# A minibinder for a pyridoxamine 5'-phosphate oxidase domain protein

The surface this binder covers is built mostly from strands and their adjoining loops, with a short stretch of helix at one side. It offers a patch of arginines, exposed backbone around a glycine, a histidine-lined packing site and an acidic rim. The target is a pyridoxamine 5'-phosphate oxidase N-terminal domain-containing protein, and the binder is 65 residues long. The structures and outcomes described here all come from a computational model, so they are plausible but untested by experiment.

Target sequence: MATWREFEDEAPELAAEVKRRFQLHESHVLATLRRDGAPRVSGSEVAFHDPDLVFGSMPDARKADDLRRDGRCAIHAHPADGDAKVAGVARELTDPAARAAAGAEPAGEDYAFRLDLTDAVLTTVDQERQLLIVQLWQPGRGVRITERH

Starting binder sequence: MKKYNYKILKAELDGFTIYFVYDLNHKEYDPVFVYDEDGKEIVDAGDFDGPSSLEELAELLKASQ

In silico complex, binder last:
Amino acid sequence: MATWREFEDEAPELAAEVKRRFQLHESHVLATLRRDGAPRVSGSEVAFHDPDLVFGSMPDARKADDLRRDGRCAIHAHPADGDAKVAGVARELTDPAARAAAGAEPAGEDYAFRLDLTDAVLTTVDQERQLLIVQLWQPGRGVRITERH
Amino acid sequence: MKKYNYKILKAELDGFTIYFVYDLNHKEYDPVFVYDEDGKEIVDAGDFDGPSSLEELAELLKASQ
């Protein structure tokens, strides 16, 4: 798994494009795991506080309970901006200094999470060739490009 | 074999435009995108997940404004 900064260091062009798409809208699509293992799909904002991709939640949110129980999640950029996705494990920030560094109230009751990334995917369309171009990044494995007809 | 039954829906209620997932198995409403009557995104709307009715969701959204 990797921090956002490690993703940027390993795949600077891909990370920049994924980040750009996440910065075009406020809300994105978050997938978490319910207690019974079923998916929950909800809205979430993200923020980039070096070295981390950070997201949060009010204390009452069911998605936050999901993440505290099992941090596996994925975040898809707002679909109006194409197909950029990150996935990994949410790690709760509880230390006041770590929370402040992530843009959260140091002693606040809201949840703050950083994402330990397992992968990132960007899918684009090559209109001239009528292909999907899929770029997959995984920590320590670089960027793998595939074409889908 | 476990099936997951979801609907992605749009509703207009109490001045909100609400895009949400309705989970048929858990009977819960999870907001994804919410807009006010001026078309402005409601920040943190996704935090109001899990209501058992759309009316309850709309009440939570109103109370948060």
């Amino acid at each position: 798994m990797a921090t956002w900064r490690e993703f940027e260091d390993e795949a600077p062009e891909l990370a920049a494009e994924v980040k750009r798409r996440f910065q075009l809208h406020e809300s994105h699509v978050l997938a978490t795991l319910r207690r019974d293992g079923a998916p929950r799909v909800s809205g979430s904002e993200v923020a980039f506080h070096d070295p981390d991709l950070v997201f949060g939640s009010m204390p009452d949110a069911r998605k936050a309970d999901d993440l505290r129980r099992d941090g596996r999640c994925a975040i898809h950029a707002h679909p109006a901006d194409g197909d950029a996705k990150v996935a990994g494990v949410a790690r709760e920030l509880t230390d006041p200094a770590a929370r402040a560094a992530a843009g959260a109230e140091p002693a606040g009751e809201d949840y703050a999470f950083r994402l330990d990334l397992t992968d990132a995917v960007l899918t684009t369309v090559d209109q001239e060739r009528q292909l999907l171009i899929v770029q997959l990044w995984q920590p320590g494995r670089g960027v793998r490009i595939t074409e889908r007809h | 074999m476990k099936k997951y039954n979801y609907k992605i829906l749009k509703a207009e209620l109490d001045g909100f435009t609400i895009y949400f997932v309705y989970d048929l198995n858990h009977k819960e409403y999870d907001p994804v995108f919410v807009y006010d009557e001026d078309g402005k995104e409601i920040v943190d709307a996704g935090d109001f997940d899990g209501p058992s009715s759309l009316e309850e969701l709309a009440e939570l959204l109103k109370a948060s404004q």

The binder's third strand runs through the middle of the interface. At one end, binder E28 and D30 form salt bridges in the patch made by target R34, R40 and R62. Further along, binder P31 meets the backbone of target G43, and binder F33 lies among target S27, H28, V29, H78 and P79. The following loop passes target E26 and E45, then brings binder D47, F48 and D49 to the region of target M58, R62 and K63.

Each design is made from, and compared with, the parent sequence, meaning the best one found up to that point. All mutations are in the binder.

## The third strand and its flanking contacts

The first design combines Y6F and V43S, and predicted binding is essentially unchanged. In the first strand, phenylalanine still rests against target P39 but lacks the hydroxyl that hydrogen bonds to its backbone. In the loop, serine trades valine's packing against target E26 and E45 for a hydrogen bond to E26. Binder E41 also gains a hydrogen bond to target S27, while approaching the like charge of target E26. These gains and losses may offset one another, and neither mutation is kept.

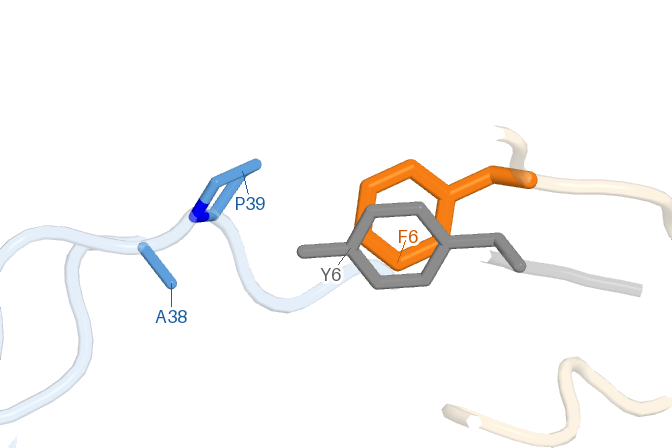
Y6F is shown beside target A38 and P39, with the old side chain in gray, the new one in orange and target residues in blue. Only one of the repeated predictions is pictured each time, with dashes for its possible hydrogen bonds; the text goes by what most predictions agree on, which may be fewer bonds.

P31M, in the third strand, is predicted to impair binding severely. The parent's proline makes a backbone-to-backbone hydrogen bond with target G43, whereas the methionine variant cannot be placed on the target with confidence. Proline's compact ring restricts the backbone and may hold it in the right shape for that bond, although no reliable new contacts are available to check this.

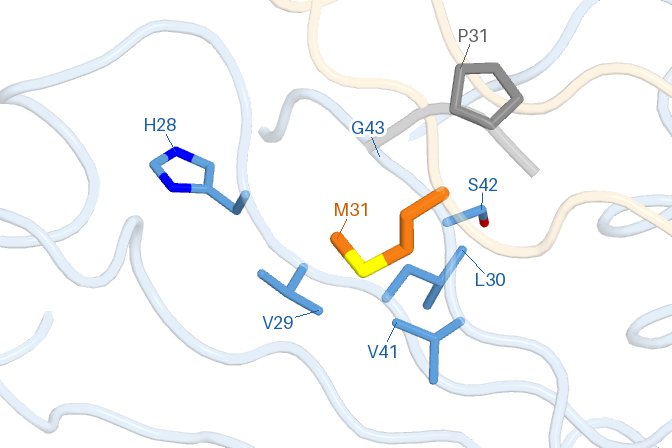
P31M is overlaid on the parent's pose, near target H28, V29, V41, S42 and G43.

With K3E and V43P together, predicted binding is improved. Binder position 3 has no persistent target contact before or after. Proline at 43 only grazes target E45, where valine packs against both E26 and E45, and binder E41 gives up packing on target E26 while gaining a hydrogen bond to S27. Proline may stiffen the loop, and the charge reversal may suit the target's arginines at long range, but their contributions cannot be separated. Both mutations enter the parent sequence.

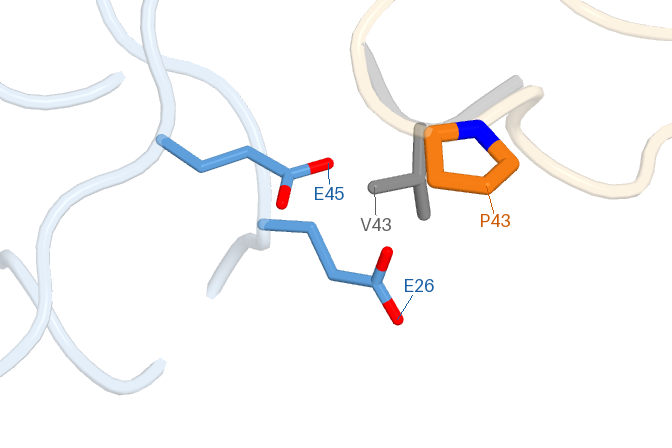
V43P is shown with target E26 and E45.

The F33Y design is a poorer predicted binder. In the parent, this third-strand phenylalanine nestles against target S27, H28, H78 and P79, and tyrosine keeps all of these except H28. The added hydroxyl needs room and a polar partner, so it may nudge the ring out of its preferred position. The parent keeps F33.

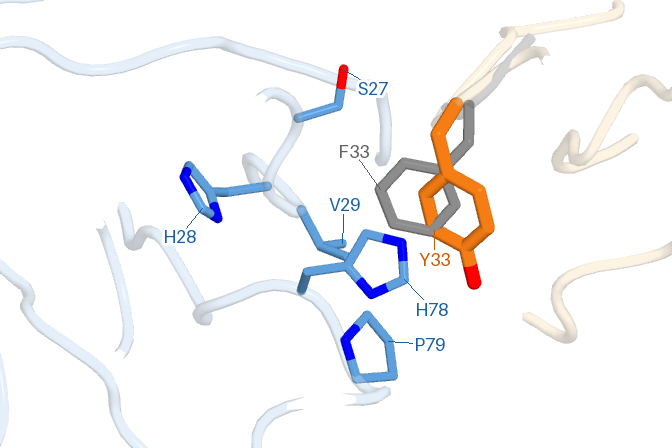
F33Y is shown among target S27, H28, V29, H78 and P79.

## The loop facing target E45 and M58

Pairing D44N with P51A is predicted to boost binding. Binder D44 hydrogen bonds through its backbone to target E45, which brings two negative side chains close together. Asparagine preserves the bond and roughly the same shape while removing the charge. Relief of repulsion is a reasonable explanation, though P51A could contribute as well, even with no lasting target contact from either residue at that position. Both are carried forward.

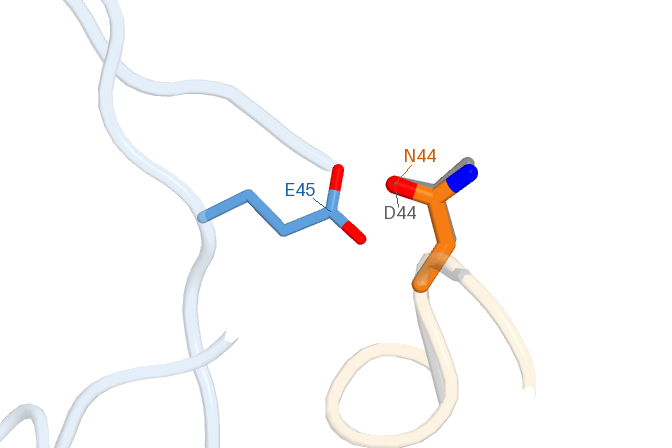
D44N is shown next to target E45.

A design carrying G46A and F48S is expected to be a much weaker binder and is set aside. Binder G46 only brushes target S42, G43 and K63, and alanine packs more definitely against G43. Serine at 48, however, loses phenylalanine's contact with target M58, and binder Y6 comes away from target V41, its packing partner in the current parent. Lost hydrophobic contact is a likely cost, and replacing a flexible glycine may also strain the loop.

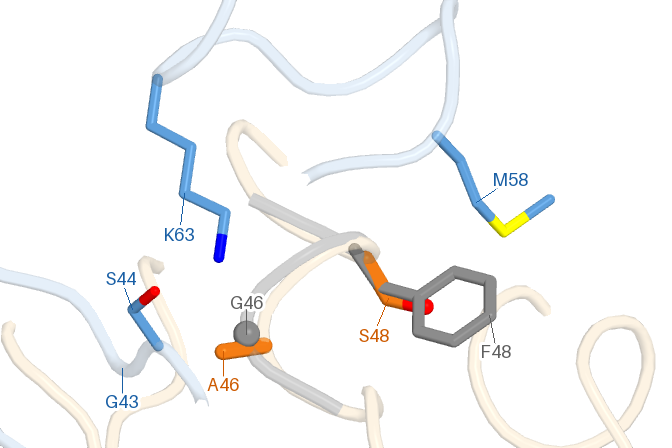
G46A and F48S are shown with target G43, S44, M58 and K63.

Predicted binding is sharply reduced by F48L with G50S, so neither is retained. Leucine still lies against target M58. Serine at 50 keeps glycine's glancing contact with target R62 but not with R40, while binder E28 gains packing on R62 and binder Y6 loses it on target V41. These modest shifts do not readily explain so large a drop. Leucine may be a poor substitute for a flat ring, or the loop may need a backbone shape that favors glycine.

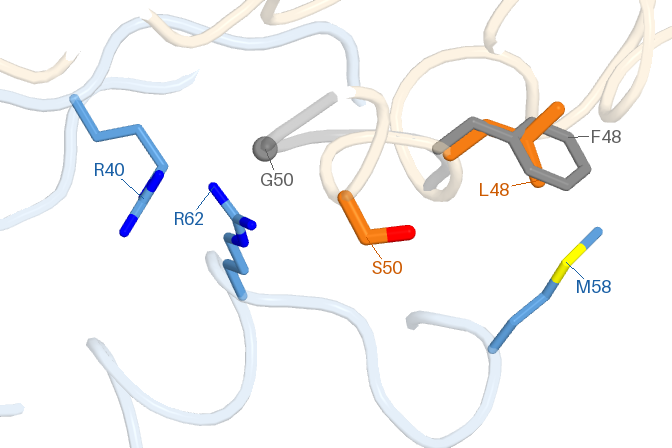
F48L and G50S are shown with target R40, M58 and R62.

F48Y alone leaves predicted binding about the same. Tyrosine meets target M58 as phenylalanine does, consistent with the favorable pairing of aromatic rings and methionine. The parent keeps F48, but the comparison with F33Y is useful: the same added hydroxyl is tolerated at one aromatic site and disfavored at another.

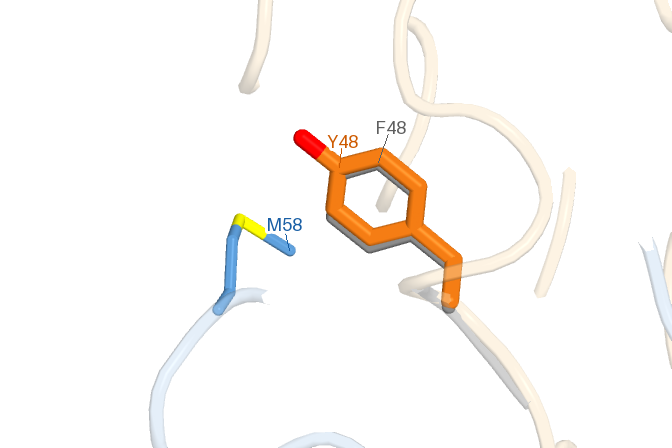
F48Y is shown beside target M58.

## The arginine patch and its surroundings

E28M and F33L, both in the third strand, make a far poorer predicted binder. Glutamate's salt bridges to target R34, R40 and R62 give way to faint contacts from neutral methionine. Leucine at 33 reaches target S27 and H78 but misses H28, V29 and P79. A new backbone hydrogen bond from binder G50 to target R62 does not appear to compensate. Charge pairing and ring packing are lost together, so either could dominate, and both mutations are dropped.

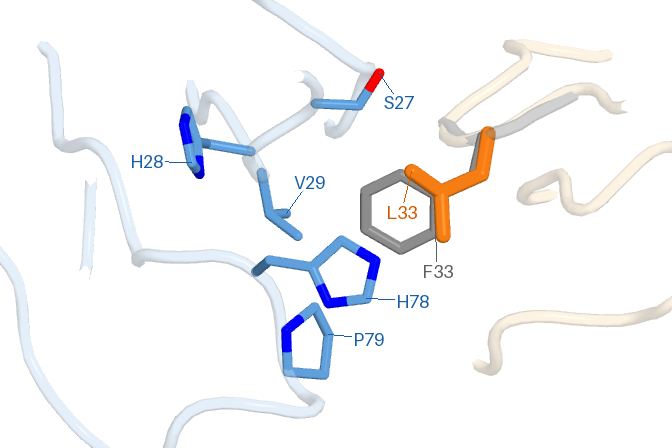
F33L is shown among target S27, H28, V29, H78 and P79.

On its own, D30Q is predicted to diminish binding greatly. Binder D30 forms salt bridges with target R34 and R40 and also packs against R40. Glutamine, longer and uncharged, only skims target R34, R40 and V41. This suggests that polarity alone is not enough here and that the arginines favor a short, well-placed carboxylate. D30 stays.

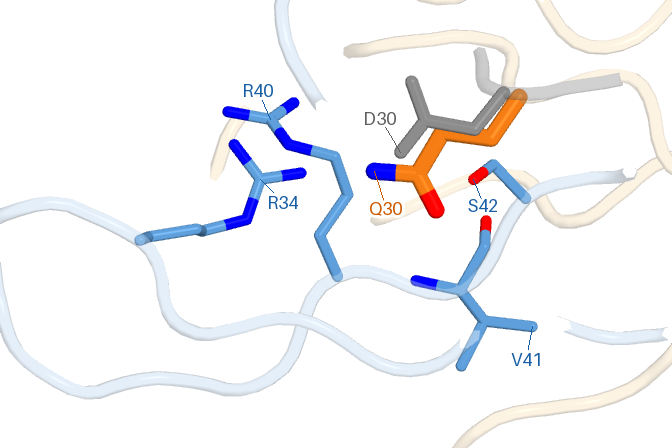
D30Q is shown with target R34, R40, V41 and S42.

Combining E28W with V32L strongly reduces predicted binding. Tryptophan leans on target R34 but cannot reproduce glutamate's salt bridges. Leucine at 32 adds target V41 to valine's contact with S42. Nearby, target D36 loses its hydrogen bond with binder H26 and gains one from binder K2 to its backbone, while binder Y6 and D30 lose packing on target V41 and R40, respectively. Added bulk seems a poor exchange for charge pairing, though neither mutation is tested alone. The parent sequence stands.

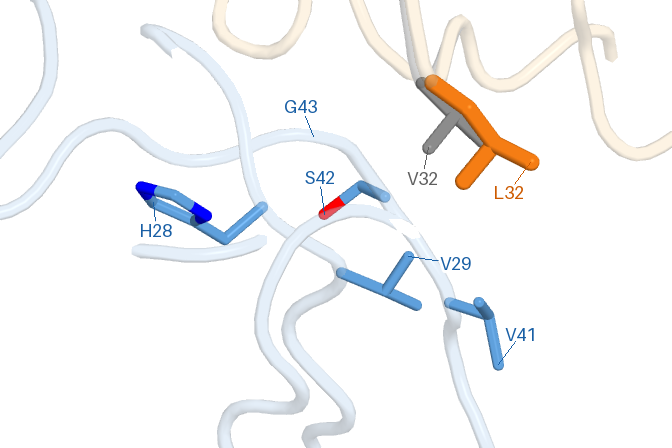
V32L is shown with target H28, V29, V41, S42 and G43.

The design with Y6V and H26E is expected to bind much more weakly and is not adopted. Valine preserves the contact that binder Y6 has with target V41. Binder H26, in a loop, rests against target R34 and hydrogen bonds to target D36, whereas glutamate hardly reaches R34. Binder D23 gains packing on that arginine, but binder E28 loses its salt bridge to it. Another acid may be unwelcome so near target D36 and the binder's own carboxylates, even beside a positive patch.

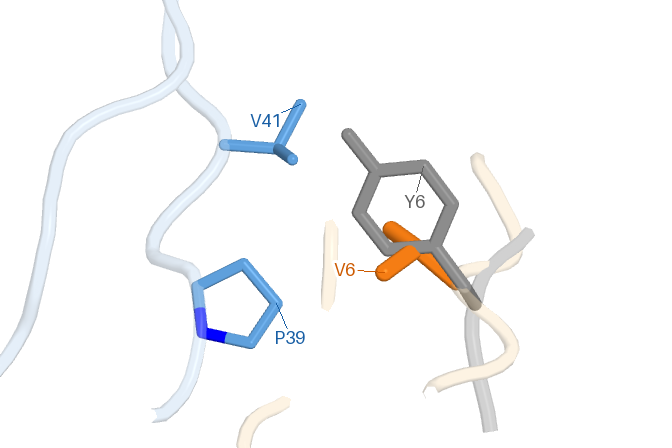
Y6V is shown with target P39 and V41.

## Around target K63 and G43

The loop mutation D49E is predicted to impair binding. Like aspartate, glutamate contacts target A61 and R62 and hydrogen bonds to the backbone of R62 and K63, and it adds packing and a salt bridge with K63. Binder G46 and D47 also gain contacts, with target K63 and A61 respectively. However, binder D30 loses both its packing and its salt bridge with target R40. The longer side chain may win local contacts at the expense of a more valuable one, and the parent keeps D49.

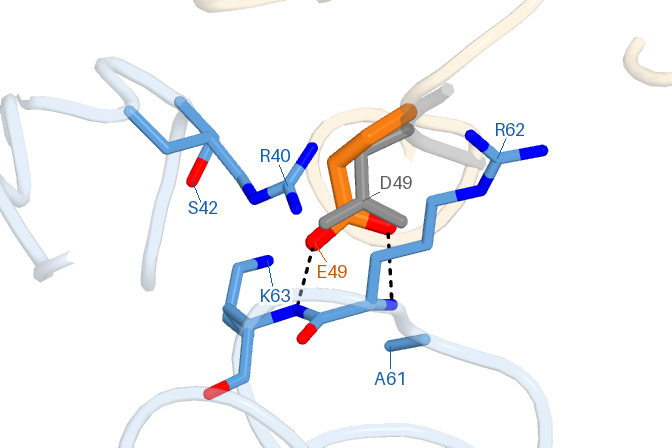
D49E is shown with target R40, S42, A61, R62 and K63.

When Y6V is paired with G46Q, predicted binding is reduced. Valine again touches target V41, and glutamine packs against target G43 and S44, where glycine makes only light contact with the surface. Binder D23 gains packing on target R34, and binder Y4 loses it on target A38. Neither mutation is kept. Both designs containing Y6V fare poorly, as do both that replace G46, but a second mutation clouds each comparison.

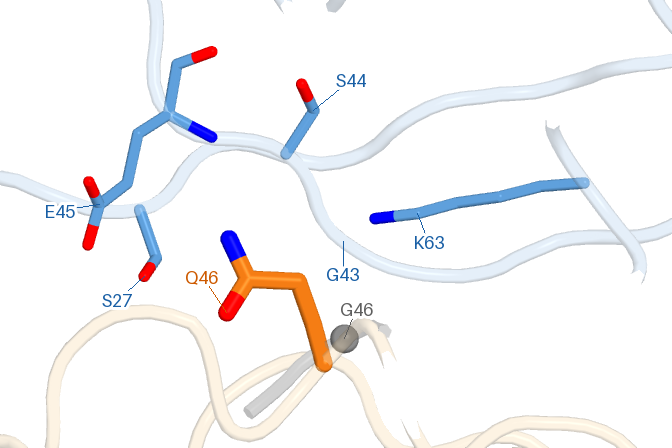
G46Q is shown with target S27, G43, S44, E45 and K63.

P31R gives a far poorer predicted binder and is discarded. As with methionine, no dependable bound arrangement emerges, so the fate of the backbone hydrogen bond to target G43 is unknown. A charged and a hydrophobic replacement behave alike, which points to their length or to the loss of proline's constraint as the likely cause.

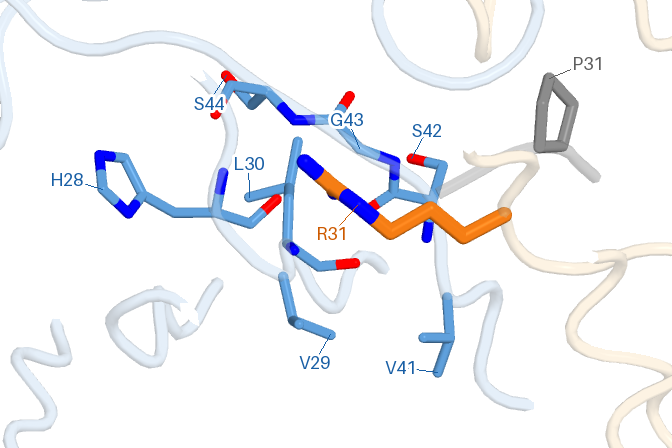
P31R is overlaid on the parent's pose, near target H28, V29, S42, G43 and S44.

D47L is predicted to diminish binding substantially. Leucine retains aspartate's packing against target S57 and M58, but it cannot hydrogen bond to the M58 backbone or form a salt bridge with target K63. Binder G46 and D49 pick up interactions with K63, yet binder F48 leaves target M58, binder Y6 leaves target V41, and binder E41 loses its hydrogen bond to target S27. The aspartate appears to position the loop through its polar contacts, and it remains in the parent sequence.

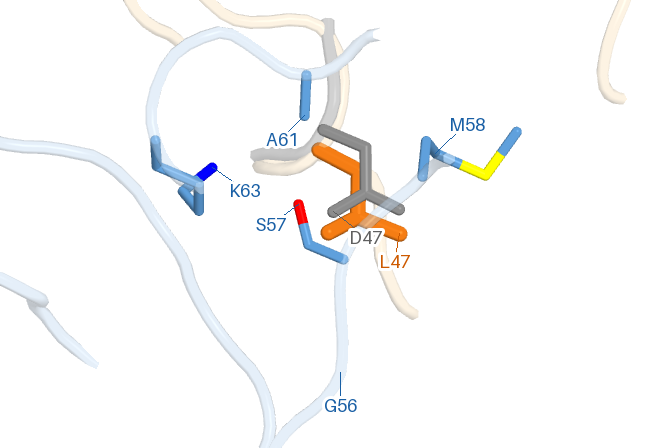
D47L is shown with target G56, S57, M58, A61 and K63.

## The scaffold behind the interface

With D38N, the design is expected to be a stronger binder. Neither residue at this loop position makes sustained contact with the target, and the one change elsewhere is that binder Y6 no longer packs against target V41. The contacts do not explain the gain, though removing a charge from an acidic stretch of the binder might ease internal repulsion. N38 joins the parent sequence.

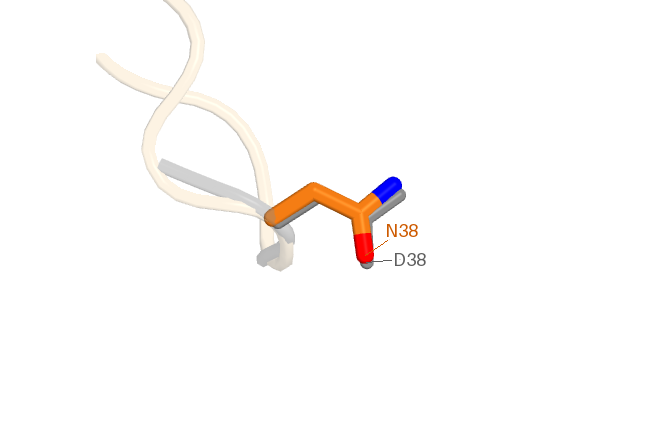
D38N is shown with no target residue close enough to be drawn.

F20V, in the second strand, is predicted to improve binding and is kept. Neither phenylalanine nor valine engages the target steadily, although binder E41 gains packing against target S27. Valine is well suited to strands and might adjust the fold beneath the interface, but the contacts offer no direct explanation.

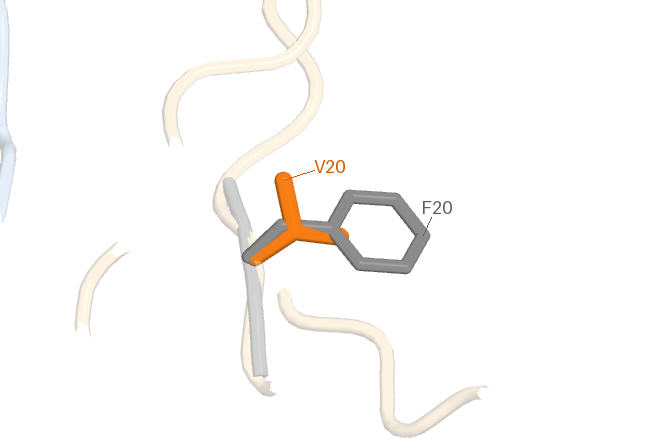
F20V is shown with no target residue within drawing range.

## The interface as a whole

The best design carries K3E, F20V, D38N, V43P, D44N and P51A. It is a far better predicted binder than the starting sequence, and its interface is modelled with confidence.

Final binder sequence: MKEYNYKILKAELDGFTIYVVYDLNHKEYDPVFVYDENGKEIPNAGDFDGASSLEELAELLKASQ

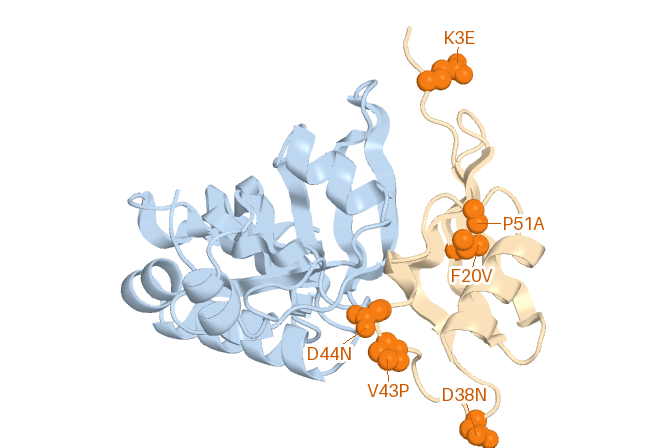
The whole final complex is shown with the target in pale blue, the binder in pale orange and the side chains that differ from the start as orange spheres.

The predictions favor well-placed acids against the target's basic residues. Binder D23, E28 and D30 pair with the arginine patch, binder D47 links target K63 with the M58 backbone, and binder D49 meets the backbone of target R62 and K63. Single mutations support aspartate at 30, 47 and 49, while the case for E28 and neighboring H26 rests on paired mutations.

They also favor proline at binder position 31 opposite target G43, phenylalanine at 33 in the histidine-lined site, and an aromatic ring, either phenylalanine or tyrosine, at 48 against target M58. Keeping binder Y6, G46 and G50 is prudent, on less direct evidence. Changes to avoid are long side chains at 31, neutral replacements for the salt-bridging acids, and probably acids next to target D36 or E45.

The predicted gains come from the rim and the scaffold, in designs that include proline at 43, a neutral amide at 44 and substitutions with no steady target contact. For this target, the predictions favor preserving the central charged and aromatic contacts and refining the loops and strands that present them.